User: The site on this bacterial cupredoxin family copper-binding protein is made of loops that mix proline, leucine and histidine with charges of both signs. How does a binder cover the nonpolar parts while satisfying the polar groups beside them?

The target is: MPRTRRALAALALFAALAWLTPAAQAGDTAITIDNFSFTPARVTVPAGTHVVWTNRDDIPHTVTSDDKPRTLKSSPLDTGDQYSMTFDKPGTYAYFCSLHPHMQGTVVVQ

The starting minibinder, 89 residues long, is: MSIEKYAKVNDKITVYIDMEENEKGRLVVEVTDKDGEIDISFMVKKEEALEQIKFNGEYLSKYAGPERAELVRITFEKLIEVFKELMAQ

Structure prediction before any mutation:
């Protein structure tokens, strides 16, 4: 993690192509980040569901899961930024904002 | 602009600190350790970064609880030191 950030940013990830990530589409499950909250705070979806978080708050937030290694680990999301994940494995994925830990949400995958 | 540093927070924990300006001129701050005891990411306006890093540290220390508040405080002292190095480049 620590040593690969510079190399991955320059070469491997891909982060240079973030604008190629599609916006939320019909059929996606959407979670809104606003007013220091994830809405819905808890969502239940079938395996294979593409979940999209959109930050509508004036303050940057993250989507960071409790598991290790973390299933969800976004960079800070500025207003209007999106983070997404396709959930293939059944389970319960609790997450929070890494700077605002009382902001909590859950994705339940069945 | 960007900086990467390792900093000892205590005898057991060394953090990796990364600060990188994004395309919108925001400074993206990440601080982690190998065992996941510290894993914090946030974004600040570059022109207000010193004040915003200090505020974020005070905020997170309040919510970290008494066992972790000192760890958070020292971590953010290291973030301030690294930010000052970045500005001196």
């Amino acid at each position: 993690m620590p040593r690969t950030r510079r190399a991955l940013a320059a070469l491997a990830l891909f982060a240079a192509l973030a604008w190629l990530t599609p916006a939320a589409q019909a059929g996606d499950t959407a979670i809104t980040i606003d007013n220091f909250s994830f809405t819905p705070a808890r969502v239940t979806v079938p395996a294979g569901t593409h979940v999209v978080w959109t930050n509508r708050d004036d303050i940057p937030h993250t989507v960071t899961s409790d598991d290790k290694p973390r299933t969800l680990k976004s960079s800070p999301l500025d207003t209007g930024d999106q983070y997404s994940m396709t959930f293939d494995k059944p389970g319960t994925y609790a997450y929070f904002c890494s700077l605002h830990p009382h902001m909590q949400g859950t994705v339940v995958v069945q | 602009m960007s900086i990467e540093k390792y900093a000892k927070v205590n005898d057991k924990i060394t953090v990796y600190i990364d600060m990188e300006e994004n395309e919108k001129g925001r400074l993206v701050v990440e601080v982690t350790d190998k065992d996941g005891e510290i894993d914090i990411s946030f974004m600040v306006k570059k022109e207000e970064a010193l004040e915003q890093i200090k505020f974020n540290g005070e905020y997170l220390s309040k919510y970290a609880g008494p066992e972790r508040a000192e760890l958070v405080r020292i971590t953010f002292e290291k973030l301030i030191e690294v930010f000052k190095e970045l500005m001196a480049q």

Model: It begins with a sheet and a helix. On the sheet, binder V28, S41 and M43 rest against target P76, while binder R26 pairs with target D78, and binder D39 with target R70 and K73. The first helix covers target L99 through H102. All structures and binding changes here come from a computational model, and none is measured.

User: If Y to R at position 6 and G to V at position 36 go into the binder, is the complex more or less stable?

Model: Much less stable, by prediction. Binder position 6 has no steady contact either way. Loop residue G36 grazes target K68 and R70, whereas V36 meets target F96 in a different binding pose. The loop may need glycine's flexibility, but either mutation could be responsible.

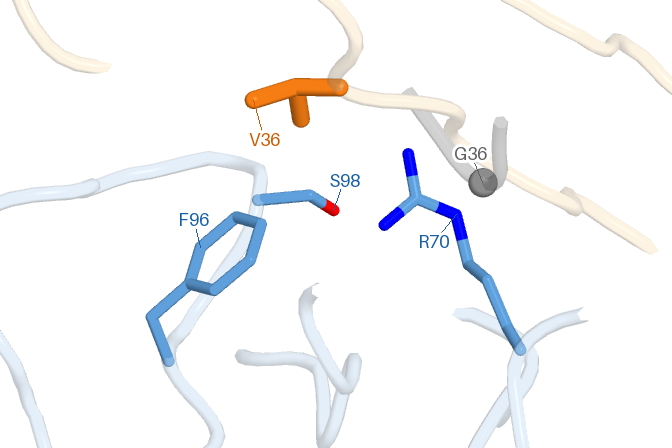
G to V at position 36, with the old binder laid onto the new pose, shows the old residue in gray, the new in orange and target R70, F96 and S98 in blue. Each close-up shows one of several predicted models, with close polar atoms joined by dashes; only those that persist from model to model count as bonds in the text.

User: If the binder carries I to F at position 40 and Q to F at position 52, does binding get stronger?

Model: No, it is predicted to weaken sharply. Binder position 40 only brushes target S98 in both forms. F52 gains contact with target L99, while binder Y59 trades its packing against target H100 for a hydrogen bond to H102. The added bulk may disturb how the helix sits.

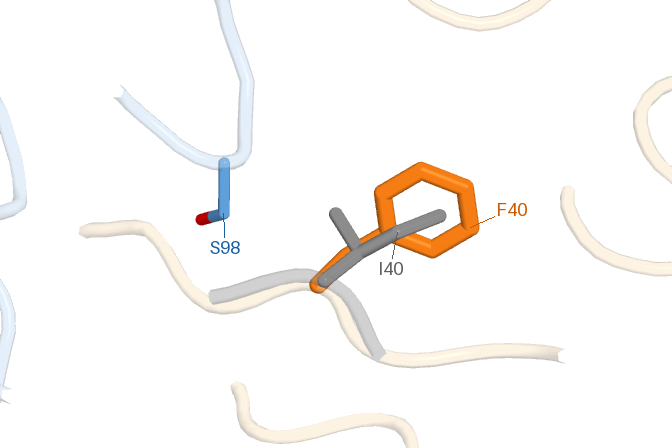
I to F at position 40 is shown beside target S98.

User: What do Q to F at position 52 and N to Q at position 56 do to binding?

Model: They greatly weaken predicted binding. In the binder's helix, Q52 has no steady contact and N56 lies against target L99. The mutant has no reliable pose, so crowding near that leucine is only a guess.

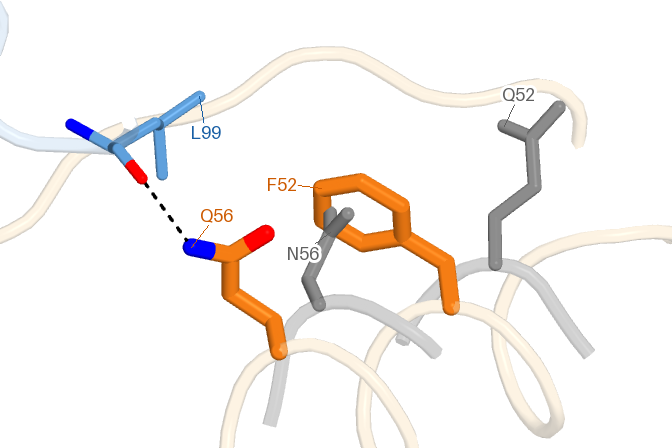
Q to F at position 52 and N to Q at position 56 appear with target L99.

User: Do E to A at position 4 and K to R at position 24 tend to improve or spoil binding?

Model: Neither, in the model. Binder position 4 makes no lasting contact, and R24 keeps the lysine's salt bridge to target D81, as suits a swap between positive residues. The starting design remains the running best.

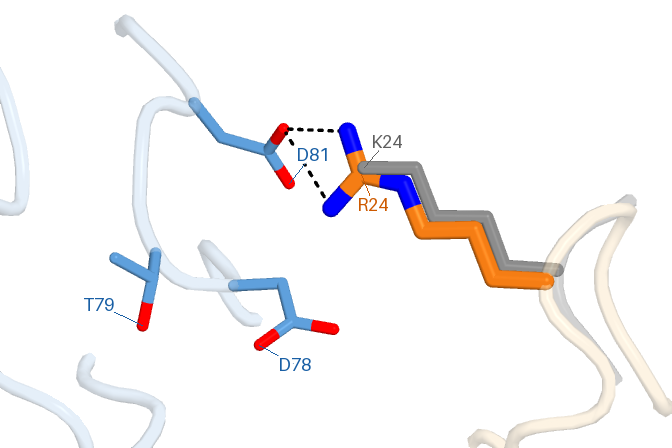
K to R at position 24 is shown with target D78, T79 and D81.

User: True or false: the mutant with E to R at position 20 and Y to F at position 63 binds less tightly than the running best.

Model: False; it is predicted to bind more tightly, and both mutations carry forward. Binder position 20 has no steady contact before or after. On the helix, Y63 touches target H102, while F63 reaches P101 too. A less polar ring may suit that patch, though the charge reversal could also contribute.

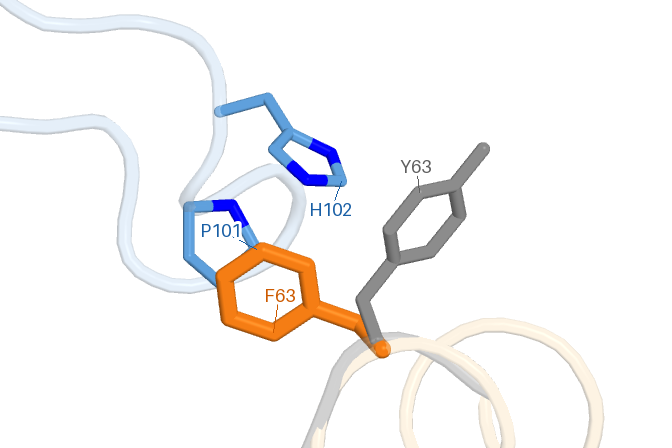
Y to F at position 63 appears beside target P101 and H102.

User: Is R to Y at position 26, with F back to Y at position 63, a gain or a loss for binding?

Model: A predicted loss. Binder R26 gives up its salt bridge to target D78, which Y26 hardly reaches, although binder K24 picks up that partner. Y63 keeps both target P101 and H102 here, so reaching the proline is not unique to phenylalanine. Losing the arginine is a plausible cause, but it is not isolated.

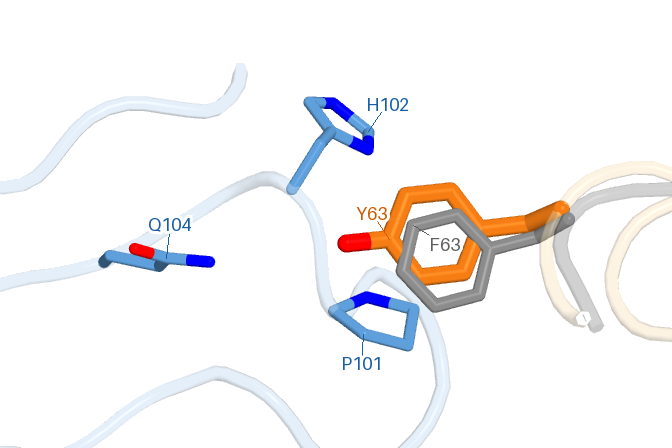
F to Y at position 63 is shown with target P101, H102 and Q104.

User: With K to Y at position 24 and S to E at position 41, is the complex more or less stable?

Model: Far less stable in the prediction, with no dependable pose. Binder K24 only skims target D81 in the running best, but S41 sits against target P76 and makes a backbone hydrogen bond to S98. A longer, charged side chain probably fits poorly where the chains come so close.

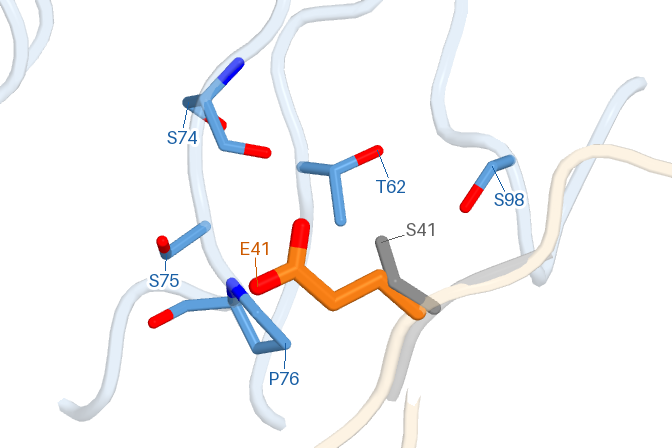
S to E at position 41, laid onto the earlier pose, appears among target T62, S74, S75, P76 and S98.

User: Does binding get stronger with D to T at position 39 and L to T at position 60?

Model: No, modelled binding falls steeply, and the mutant's placement is uncertain. Binder D39 forms salt bridges with target R70 and K73, while binder L60 covers target L99 and P101. Threonine offers neither the charge of the first nor the nonpolar reach of the second, so both may matter.

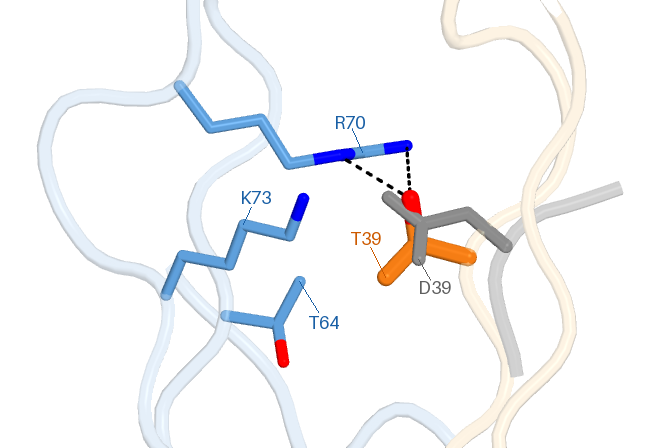
D to T at position 39 is shown with target T64, R70 and K73.

User: What happens to binding with Y to W at position 59 and L to V at position 60?

Model: It is expected to weaken. Binder W59 keeps target H100 and adds H102, and binder E30 gains a salt bridge to target K73. However, V60 keeps only target L99, losing P101. Valine is shorter and less suited to a helix, which may outweigh the added contacts.

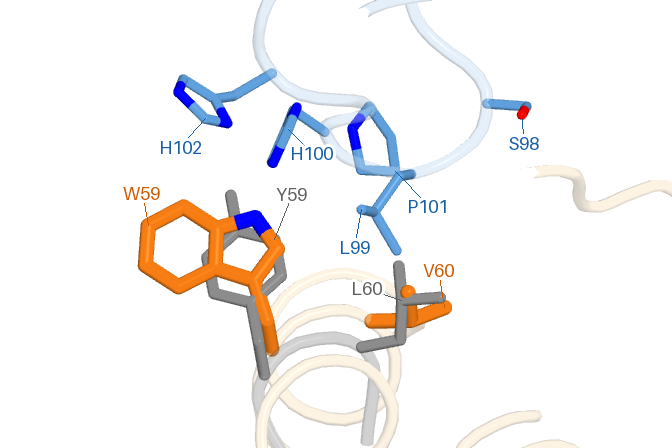
Y to W at position 59 and L to V at position 60 appear with target S98 through H102.

User: Do E to R at position 30 and N to Q at position 56 improve binding or spoil it?

Model: They spoil it badly in the model, leaving no trustworthy pose. Beforehand, binder E30 lightly touches target S75 and P76, and binder N56 meets target L99. Arginine might repel nearby target K73. Q56 has now appeared in two heavy losses, though never alone.

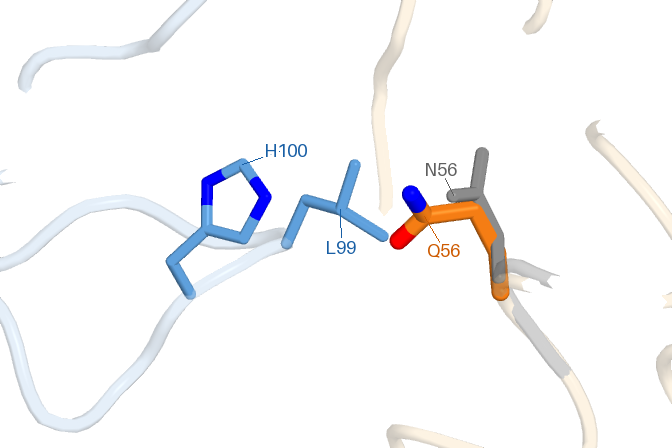
N to Q at position 56, laid onto the earlier pose, is shown with target L99 and H100.

User: True or false: R to Q at position 26 plus F to H at position 63 gives looser binding than the running best.

Model: True, much looser by prediction, and the pose is unresolved. Glutamine cannot replace binder R26's salt bridge to target D78, and histidine is more polar than the ring that lies against target P101 and H102. Either could be costly.

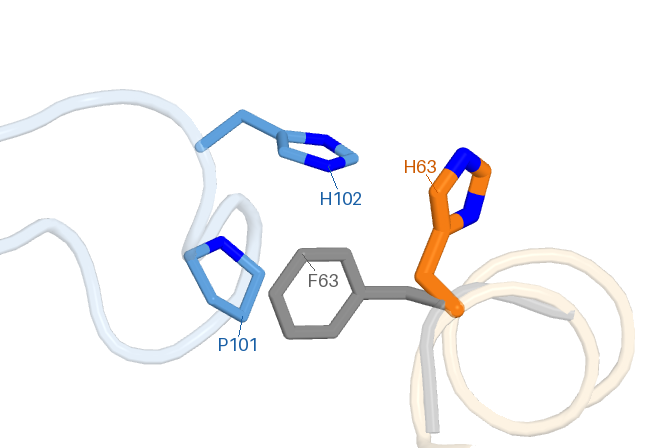
F to H at position 63, laid onto the earlier pose, appears with target P101 and H102.

User: Does binding gain or lose from D to N at position 39 and F to T at position 63?

Model: It loses, according to the model. Binder N39 still leans on target R70 but lacks the salt bridges to R70 and K73. T63 retains target H102 and lets go of P101. New polar contacts from binder E30, G36 and E37 apparently do not make up for the missing charge and nonpolar surface.

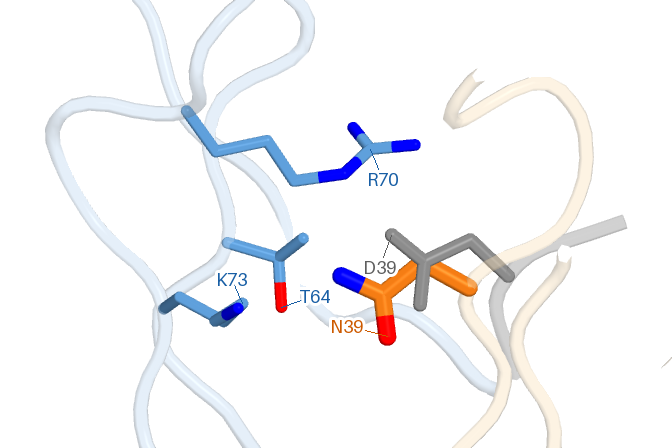
D to N at position 39 is shown with target T64, R70 and K73.

User: If F to E at position 42 and F to L at position 63 go in, is the complex more or less stable?

Model: It is computed to be far less stable, with no credible pose. Binder F42 presses against target L99, where a charged glutamate would probably be costly to bury. Leucine keeps position 63 nonpolar, but this pair cannot separate the two effects.

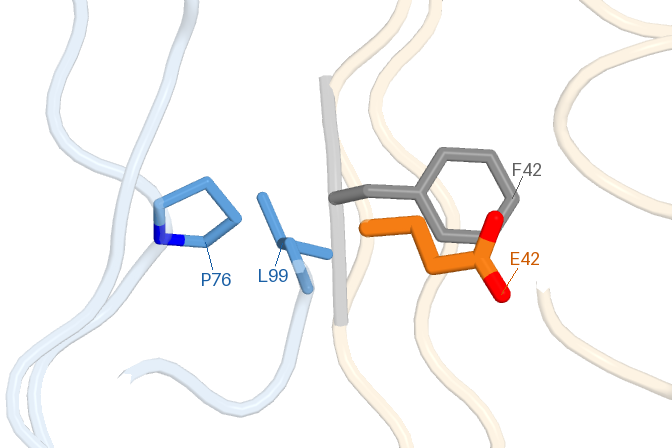
F to E at position 42 appears with target P76 and L99.

User: If the binder carries D to R at position 39 and N to S at position 56, does it bind more strongly?

Model: No, predicted binding is much weaker, and no clear pose emerges. Arginine puts a positive charge where binder D39 pairs with target R70 and K73, so repulsion is likely. Serine also shortens the binder side chain that meets target L99.

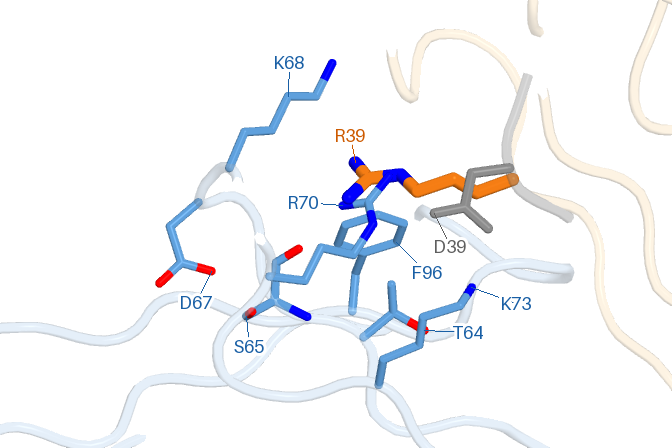
D to R at position 39, laid onto the earlier pose, is shown with target residues including K68, R70 and K73.

User: What do S to G at position 41 and F to L at position 63 do to binding?

Model: They strengthen predicted binding, and both join the running best. Binder G41 loses serine's contact with target P76 but keeps the backbone hydrogen bond to S98. L63 holds target P101 and releases H102. Meanwhile, binder E30 gains a hydrogen bond to target S75 and packing against P76, and binder G36 gains a backbone hydrogen bond to target R70.

Glycine may let the sheet settle closer, though neither mutation is isolated. Since L63 is tolerated here, E42 looks the likelier cause of the earlier loss involving that leucine.

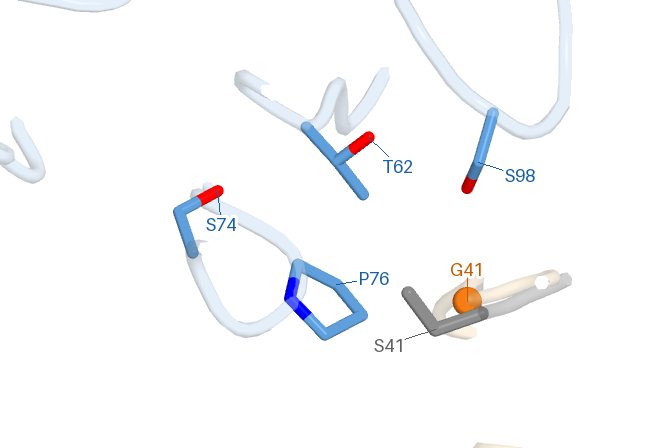
S to G at position 41 appears with target T62, S74, P76 and S98.

User: Do D to Y at position 39 and N to M at position 56 tend to improve or spoil binding?

Model: They are predicted to spoil it severely, with no convincing pose. Tyrosine puts a bulky, neutral ring where binder D39 pairs with target R70 and K73. Methionine could in principle suit target L99, but its own effect cannot be read from this pair.

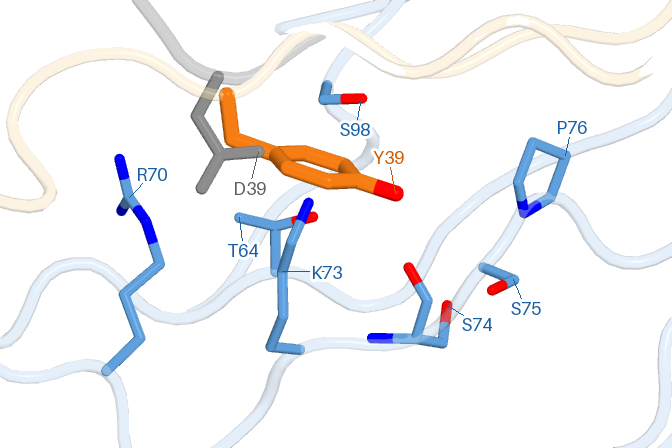
D to Y at position 39, laid onto the earlier pose, is shown with target residues including T64, R70 and K73.

User: Which design comes out best overall?

Model: The one with E to R at position 20, S to G at position 41 and Y to L at position 63 relative to the start. It is predicted to bind better than the starting design, with a confidently modelled interface.

Its sequence is: MSIEKYAKVNDKITVYIDMRENEKGRLVVEVTDKDGEIDIGFMVKKEEALEQIKFNGEYLSKLAGPERAELVRITFEKLIEVFKELMAQ

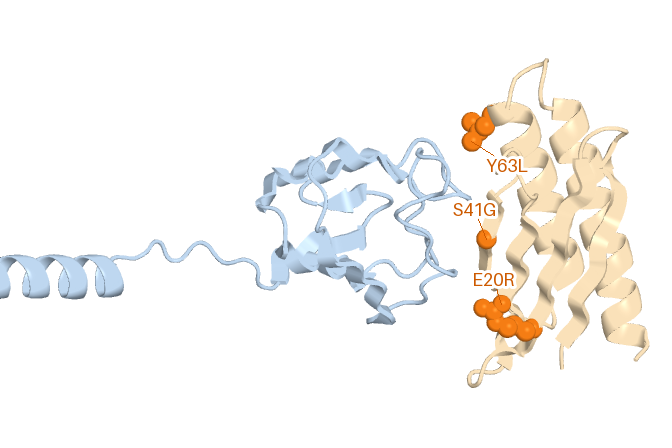
The whole final complex shows the target in pale blue and the binder in pale orange, with side chains that differ from the start as orange spheres.

User: What does this target want from a binder?

Model: The predictions favor matched charges around a snug, largely nonpolar center. Binder position 39 wants an acid facing target R70 and K73, and position 26 an arginine facing target D78. Binder V28, E30 and M43 cover target P76, while binder F42, N56 and L60 surround target L99, and binder Y59 meets target H100. A nonpolar residue at position 63 suits target P101, and a very small one at position 41 goes with the backbone hydrogen bond to target S98.

Because the mutations come in pairs, these preferences are inferences. The predictions argue against removing the charges at binder positions 26 and 39, putting acids at 41 or 42, shortening L60, or replacing G36 or N56. They also give no support to adding bulk just to gain contacts.